# Mutations in an antibody Fv against a Sinomonas helicase-associated domain-containing protein

The target was a helicase-associated domain-containing protein from Sinomonas, or possibly one domain of it: MDEVMRQRMAREITGLPEPKQPEDQFARILHALADFHERHDRVPEWNAEEASESWLGAWLEAQRAAERSGTLPESRSRMIEEILGAHWA

The starting Fv, with heavy (HC) and light (LC) chains each numbered sequentially: VH: EVQLVESGGSVVQPGRALRLSCAASGITRKYDLIYWVRQAPGKGLEWLGYIVLGDGSAYYADSVKGRFTISRDNSKNTLYLQMNSLRIEDTAVYYCAKDGRLERPVPNPLAVWGQGTTVTVSS VL: QSVLTQPRSVSGSPGQSVTISCTGTSSDVGGLNFVSWYQQHPGKAPKFMIYDVSYRPSGVPDRFSGSKSGNTASLIISGLQAEDEADYYCSSSSFLSPPVFGGGTQLTVL

This is the structural model for those sequences.
């Protein structure tokens, strides 16, 4: 899967273009990401068989795309980095 | 182990204000969410809002937006529900609840509950 | 608040099975929505029983199970015991929306 296709799938799954996601949604999703990472010591995969992991993985790919394009707010980038580490993007 | 204890429930007249507390122990993560949920007598459960522990951001159900405020102290050990302009229909048992640590990544899993505190609004 | 429809009451005899339904729409039970179930004894706080449709948290007996088909989720309680007499609430949520609760079902064990 190339990077462009992965990013497109993430946006289509979440239905929200970054960075317009409401703050309350971001807070709930960030909590789920933190729980996943703490329990599994890995990132969720967009292509996982389980729908909840796949959704969360696709969301993370959308954040990565926004970080690389410079459109992710710095505060959101820092929150994700605190969970996943310095090379999360 | 996470424990939640609510307090501050009392009998008050309509139009008055009341502040409830939720004493939280065993919570170490700034990403954790604490919810307020109420249950009117003989009725079901209604979520009211939640707060993000690390930055204190709070989010509300439409039914209480503008009247209720969720906050925390600087120690992050006590959460508050400030209720203004109380109405008779706000009569309920009020709970704080926390998401759980679960094997699967799910949103809003209210795994831990306090015992509740009772608010009665009557003339 | 959106209403998830539950039967008002169900009953069963010790050792039998009962099913409690929770019906909504594709936007609250169907699709990528996550269903949870809570048990509440009189005067007590709700207890978390089932999440993500069918998964049991640690400490919940395996006679409690769940399923979903279309816009209806089900809590199945097999091998009924007297202590199962309680109110049961379903809840639905998603990553994009906060939880909604069903109206509750009173289970009587006869």
């Amino acid at each position: 899967m190339d990077e462009v296709m992965r990013q497109r799938m993430a946006r289509e799954i979440t239905g929200l273009p970054e960075p317009k996601q409401p703050e309350d949604q971001f807070a709930r999703i960030l909590h789920a990401l933190a729980d996943f990472h703490e329990r599994h010591d890995r990132v969720p995969e967009w292509n996982a068989e389980e729908a909840s992991e796949s959704w969360l993985g696709a969301w993370l790919e959308a954040q990565r795309a926004a970080e690389r394009s410079g459109t992710l707010p710095e505060s959101r980038s820092r929150m994700i980095e605190e969970i996943l580490g310095a090379h999360w993007a | 182990e996470v424990q939640l204890v609510e307090s501050g429930g009392s009998v008050v007249q309509p139009g008055r204000a009341l502040r409830l507390s939720c004493a939280a122990s065993g919570i170490t993560r700034k990403y954790d969410l604490i919810y307020w949920v109420r249950q009117a007598p003989g009725k079901g459960l209604e979520w009211l809002g939640y707060i993000v522990l690390g930055d204190g951001s709070a989010y509300y159900a439409d039914s209480v937006k503008g009247r209720f405020t969720i906050s925390r102290d600087n120690s992050k050990n006590t959460l508050y529900l400030q209720m203004n302009s109380l109405r008779i229909e706000d009569t309920a048992v009020y709970y704080c609840a926390k998401d759980g640590r679960l094997e699967r990544p799910v949103p809003n899993p209210l795994a831990v509950w306090g015992q509740g505190t009772t608010v009665t609004v009557s003339s | 608040q959106s209403v998830l429809t539950q039967p008002r009451s169900v009953s069963g005899s010790p050792g039998q099975s009962v099913t409690i339904s929770c019906t909504g729409t594709s936007s609250d039970v169907g699709g990528l929505n996550f269903v949870s179930w809570y048990q509440q004894h009189p005067g007590k706080a709700p207890k978390f029983m089932i999440y993500d449709v069918s998964y049991r948290p640690s400490g919940v007996p395996d006679r409690f199970s769940g399923s979903k088909s279309g816009n209806t989720a089900s809590l199945i309680i097999s091998g009924l015991q007297a202590e199962d007499e309680a109110d049961y609430y379903c809840s639905s949520s998603s990553f994009l929306s906060p939880p909604v609760f069903g109206g509750g079902t009173q289970l009587t064990v006869l």

All structures and binding effects described here, however plausible, were computed rather than measured.

1. HC Tyr31Gly and Asp32Asn changed CDR-H1. Tyr31 had packed against target Leu30, Ala34 and Ile83 and hydrogen-bonded to His31 and Glu82, while Asp32 only grazed target His31. Computed binding went down sharply, and the starting sequence remained the parent. No reliable pose emerged. Removing the ring probably uncovered a hydrophobic patch, though Asn32 may have contributed.

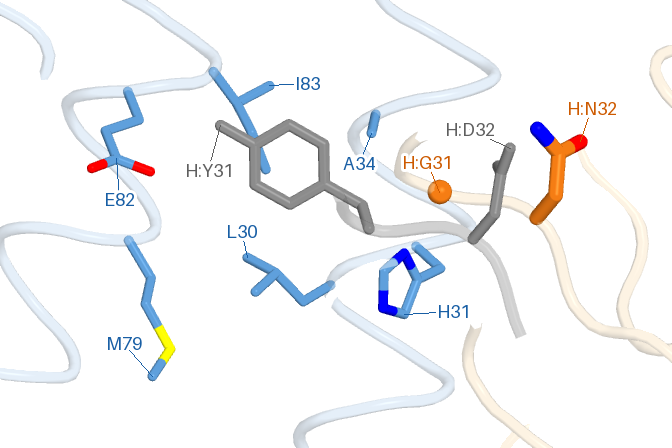
HC Tyr31Gly and Asp32Asn near target Leu30, His31, Ala34 and Ile83, with old side chains gray, new ones orange and target residues blue. Here and below, any dashes link polar atoms that lie close in one sampled model; the discussion ignores those that don't recur across predictions.

2. HC Tyr59Leu (CDR-H2) replaced a ring lying against target Glu23 and Asp24, and HC Arg104Gln (CDR-H3) replaced the salt-bridge partner of target Glu50. The calculation disfavored this variant, and it was dropped. Leu59 barely reached the target, Gln104 touched Glu50 without pairing charges, and HC Leu33 lost contact with target His31. Any of these losses could have mattered.

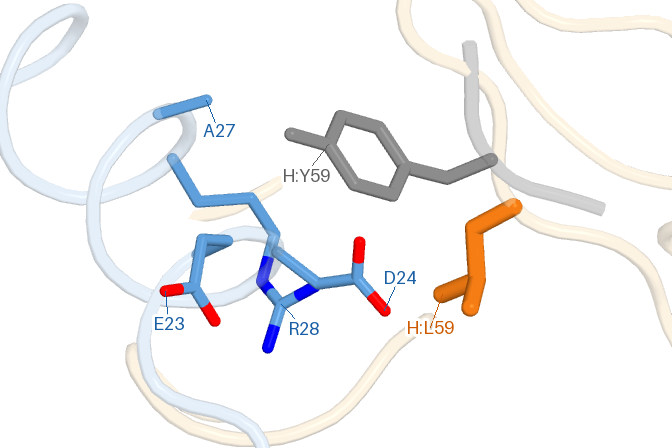
HC Tyr59Leu beside target Glu23, Asp24, Ala27 and Arg28.

3. HC Tyr31Arg, at the target's Leu30 and Ile83 patch, accompanied LC Phe95Leu in CDR-L3, where the ring had contacted target Ile29, Ala32, Ser52, Trp55 and Leu56. The pair was predicted to destabilize the complex severely and was discarded. No dependable pose was found. Arginine may have suited its nonpolar patch poorly, or leucine may have underfilled the other.

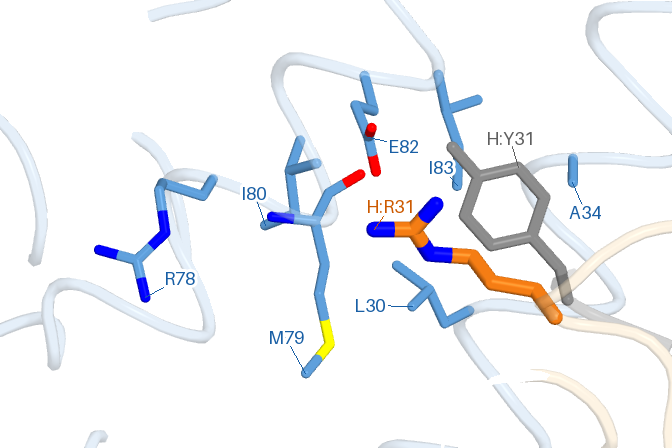
HC Tyr31Arg, overlaid on the parent's pose, near target Leu30, Ala34, Glu82 and Ile83.

4. HC Arg29Ser and Tyr31Phe altered CDR-H1, where Arg29 had formed salt bridges with target Asp35 and Glu38, and Tyr31 a hydrogen bond with target Glu82. Computed binding went up, making this the parent sequence. Ser29 only brushed target Ala34. Phe31 kept the hydrophobic contacts and the backbone hydrogen bond to target His31, and packed against Glu82, as did HC Lys30. The ring apparently mattered more than its hydroxyl, although neither mutation could be credited alone.

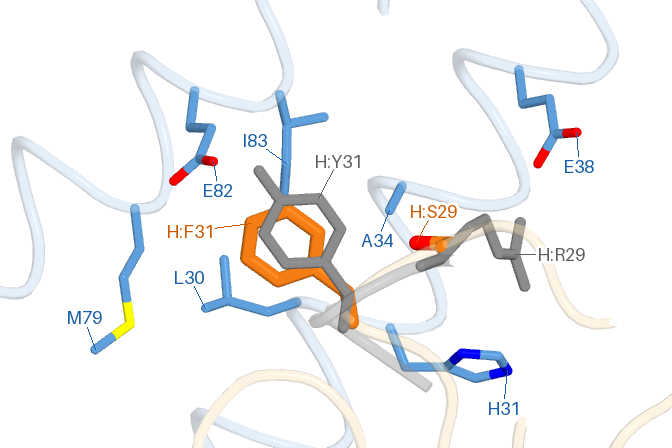
HC Tyr31Phe and Arg29Ser with target Leu30, Ala34, Glu38, Glu82 and Ile83.

5. HC Tyr59Met was combined with LC Pro98Arg in CDR-L3. The tyrosine had rested on target Glu23 and Asp24, and the proline had scarcely touched target Arg28. The variant was predicted to diminish binding and was set aside. Met59 kept both contacts, Arg98 formed a salt bridge with target Asp24, and HC Tyr50 traded a hydrogen bond to Arg28 for one to Asp24. The contacts did not readily explain the decline; losing proline's rigidity was one possibility.

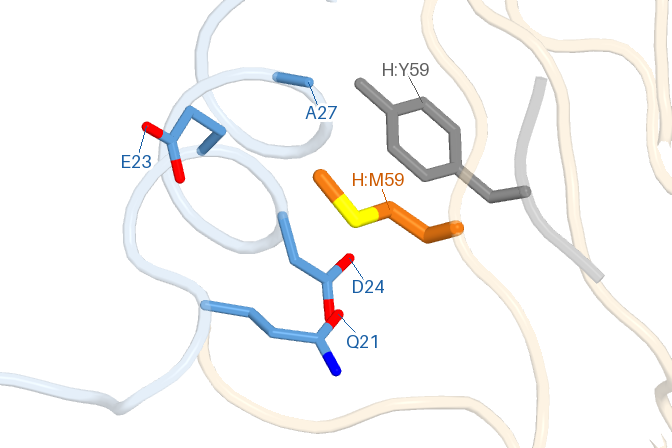
HC Tyr59Met next to target Gln21, Glu23, Asp24 and Ala27.

6. HC Phe31Ala removed the ring covering target Leu30, Ala34, Glu82 and Ile83, while LC Pro98Gly replaced the proline at the edge of target Arg28. The calculation strongly disfavored the pair, leaving the parent unchanged. The binder could not be placed with confidence. Alanine was probably too small for the patch, and glycine may also have loosened CDR-L3.

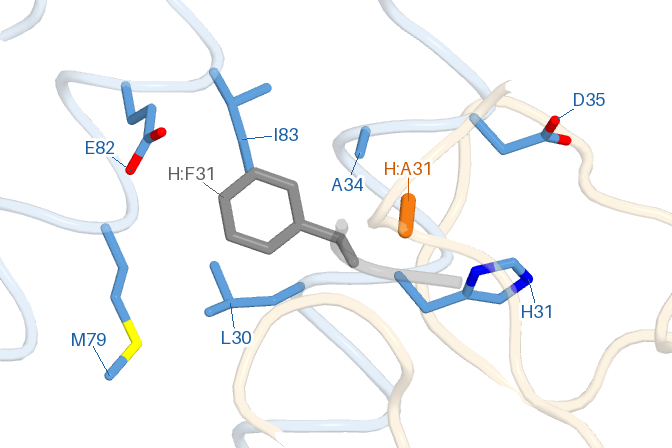
HC Phe31Ala, superposed on the parent's pose, near target Leu30, Ala34 and Ile83.

7. HC Phe31Leu changed the same ring, alongside HC Leu102Lys in CDR-H3, where the backbone had hydrogen-bonded to target Arg39. Computed binding fell steeply, and neither mutation was kept. Leu31 still reached target Leu30 and Ile83 but not Ala34 or Glu82, and HC Pro105 lost target Ser52. Lys102 kept the backbone bond and added a salt bridge to target Asp35. Hydrophobicity alone seemed insufficient at HC position 31, though the lysine could have shared the blame.

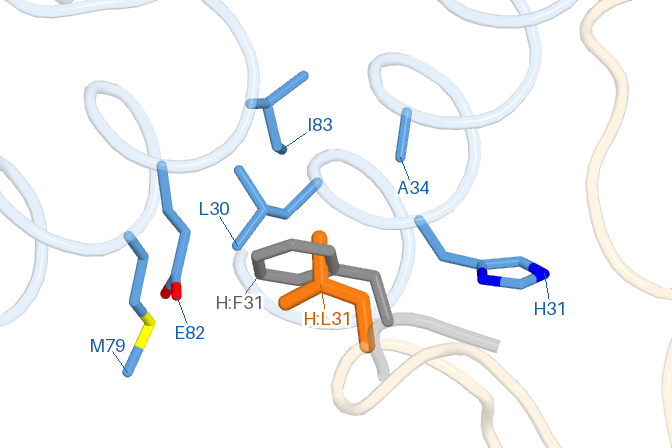
HC Phe31Leu against target Leu30, Ala34, Glu82 and Ile83.

8. HC Asp99Val and Arg101Pro removed two charges from CDR-H3. Asp99 had packed on and hydrogen-bonded to target His31, and Arg101 had formed a salt bridge with target Glu38. The mutations were predicted to stabilize the complex, and both entered the parent sequence. Val99 packed on His31 with a backbone hydrogen bond, Pro101 skimmed target Asp35 and Arg39, and HC Leu102 gained a backbone bond to Asp35. Valine may have been cheaper to bury than aspartate, and proline may have stiffened the loop.

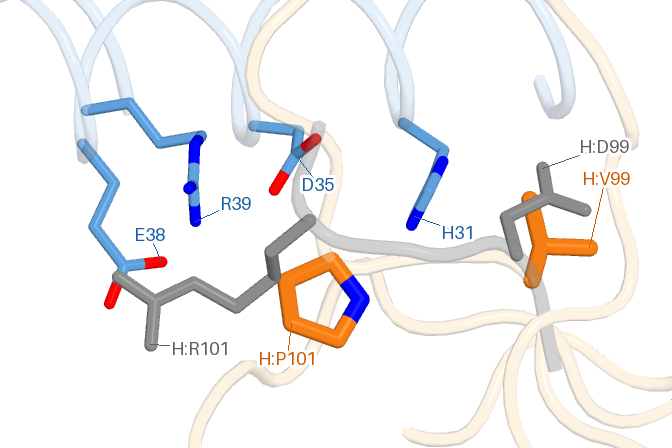
HC Arg101Pro and Asp99Val with target His31, Asp35, Glu38 and Arg39.

9. HC Leu53Val (CDR-H2) changed a residue with no persistent target contact, and HC Asn108Asp (CDR-H3) one that just reached target Arg28. This variant was predicted to boost binding and became the parent. Val53 also made no lasting contact, whereas Asp108 packed against Arg28 and formed a salt bridge with it. That charge pair was the likelier cause, although it was not tested alone, and LC Leu32 also gained contact with target Met5.

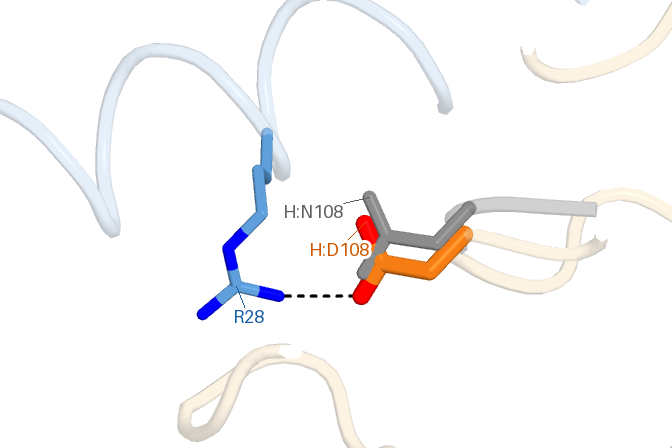
HC Asn108Asp beside target Arg28.

10. HC Leu33Phe enlarged a CDR-H1 residue touching target Arg28 and His31. LC Phe95Tyr added a hydroxyl to the ring lying against target Ile29, Ser52, Trp55 and Leu56. Computed binding went down substantially, so the parent stood. Both residues kept most or all of their partners, and Tyr95 hydrogen-bonded to the backbone of target Ser52. The contacts offered no clear explanation, though crowding or burial of the hydroxyl was conceivable.

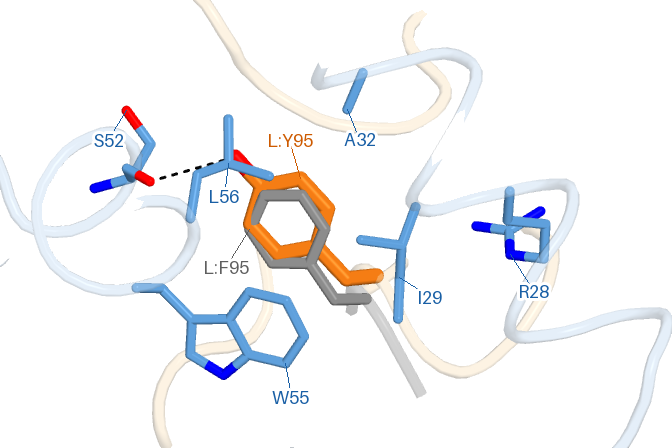
LC Phe95Tyr among target Ile29, Ala32, Ser52, Trp55 and Leu56.

11. HC Val99Gly removed the side chain resting on target His31, and LC Leu32Pro replaced a CDR-L1 residue packed against target Met5 and Met9. The pair was strongly disfavored by the calculation and was dropped. Neither new residue held a steady contact, the pose shifted, and LC Leu96 lost target Glu12. Lost packing or altered loop backbones were likely causes.

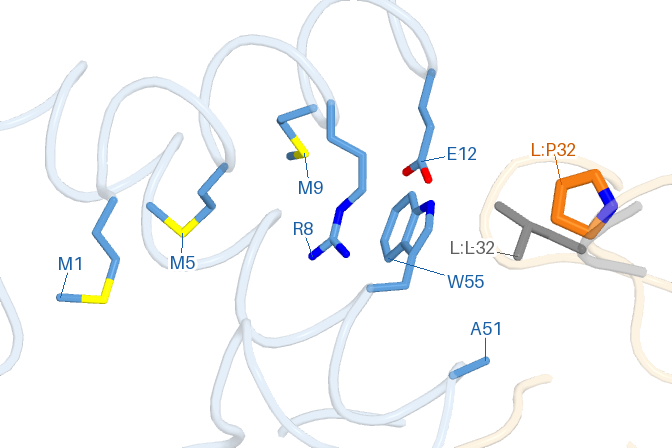
LC Leu32Pro near target Met5, Arg8, Met9 and Glu12.

12. HC Tyr50Trp changed a CDR-H2 residue that had packed on target Arg28 and hydrogen-bonded to the backbone of target Asp24. HC Arg104Lys changed the partner of target Glu50. The variant was predicted to diminish binding greatly and was not retained. It yielded no trustworthy pose. Tryptophan was bulkier and lacked the hydroxyl, while lysine kept the charge but may have paired less well.

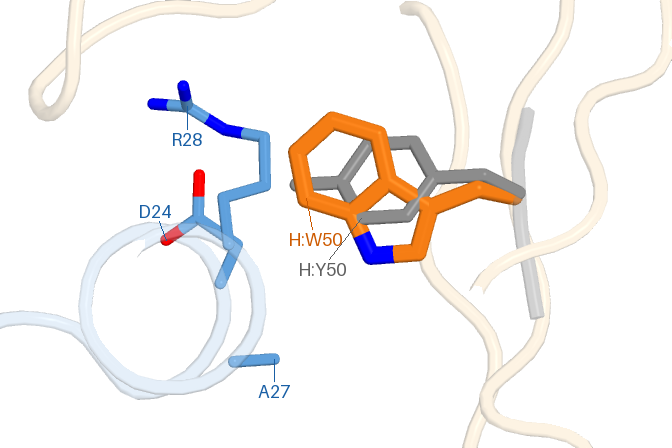
HC Tyr50Trp, placed on the parent's pose, near target Asp24, Ala27 and Arg28.

13. HC Val99Asp and Pro101Arg restored the starting residues where valine had packed on target His31 and proline had skimmed target Asp35 and Arg39. The reversal was predicted to destabilize the complex markedly, so valine and proline stayed. Asp99 hydrogen-bonded to His31, and Arg101 formed salt bridges with target Asp35 and Glu38. As in variant 8, the uncharged pair prevailed, suggesting that these polar contacts did not repay their cost in desolvation or flexibility.

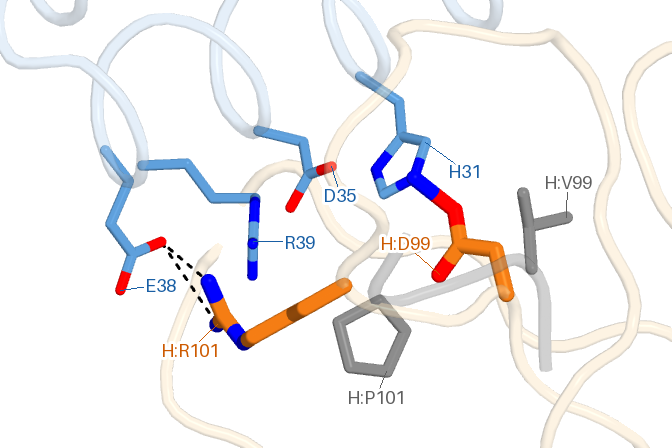
HC Pro101Arg and Val99Asp facing target His31, Asp35, Glu38 and Arg39.

14. HC Thr28Ser altered a CDR-H1 residue in marginal contact with target Glu38, and LC Leu32Lys replaced the leucine on target Met5 and Met9. Computed binding was essentially unchanged, and the parent was kept. Ser28 made no stable contact, while Lys32 hydrogen-bonded to the backbone of target Glu12 and Ile13. Those bonds may have offset the lost methionine packing.

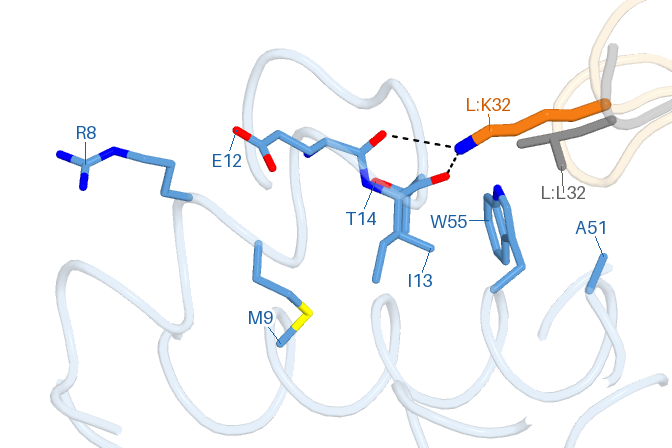
LC Leu32Lys near target Met9, Glu12 and Ile13.

15. HC Tyr50Asp replaced the ring contacting target Asp24 and Arg28, and HC Pro107Tyr replaced a CDR-H3 proline that lightly touched Arg28. Computed binding dropped heavily, and the variant was discarded. No convincing pose was obtained. Aspartate may have been repelled by target Asp24, or the new tyrosine may have crowded the target helix.

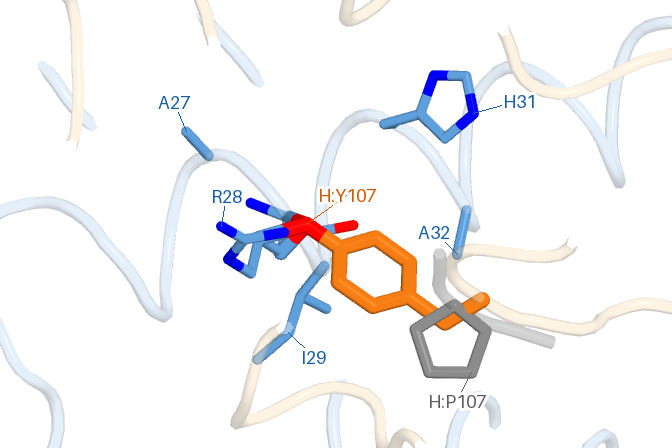
HC Pro107Tyr near target Ala27, Arg28, His31 and Ala32.

The best design was variant 9, carrying HC Arg29Ser, Tyr31Phe, Leu53Val, Asp99Val, Arg101Pro and Asn108Asp. Its predicted binding was far better than that of the starting Fv, with a confidently modelled interface.

Its sequence was: VH: EVQLVESGGSVVQPGRALRLSCAASGITSKFDLIYWVRQAPGKGLEWLGYIVVGDGSAYYADSVKGRFTISRDNSKNTLYLQMNSLRIEDTAVYYCAKVGPLERPVPDPLAVWGQGTTVTVSS VL: QSVLTQPRSVSGSPGQSVTISCTGTSSDVGGLNFVSWYQQHPGKAPKFMIYDVSYRPSGVPDRFSGSKSGNTASLIISGLQAEDEADYYCSSSSFLSPPVFGGGTQLTVL

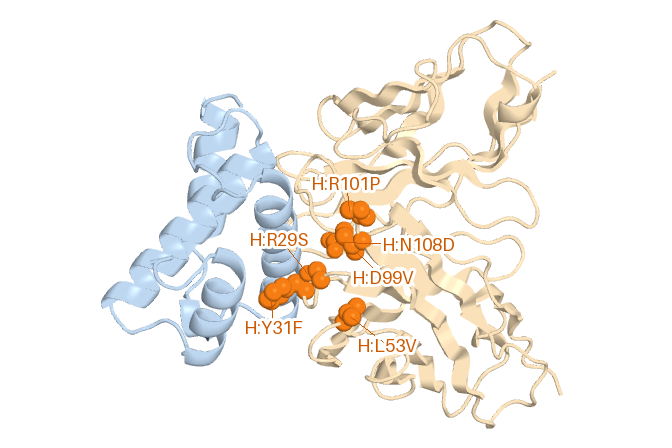
The final complex, with the target pale blue, the binder pale orange and side chains differing from the start as orange spheres.

Because mutations came in pairs, preferences at single positions remained inferences. The predictions favored aromatic cover for two hydrophobic patches: HC Phe31 on target Leu30, Ala34 and Ile83, and LC Phe95 on target Ile29, Trp55 and Leu56. Around target Arg28 they favored an acid at HC 108, with HC Tyr50 and Leu33 packed alongside. They also favored HC Val99 on target His31 together with HC Pro101, and retaining HC Tyr59 on target Glu23 and Asp24 and HC Arg104 opposite target Glu50. LC position 32 accepted leucine or lysine.

The calculations argued against nonaromatic residues at HC 31, replacing HC Tyr50 or LC Phe95, and removing the prolines at HC 107 and LC 98. Positive charges facing target Asp24, Asp35 or Glu38 formed salt bridges, but no variant that added one improved predicted binding.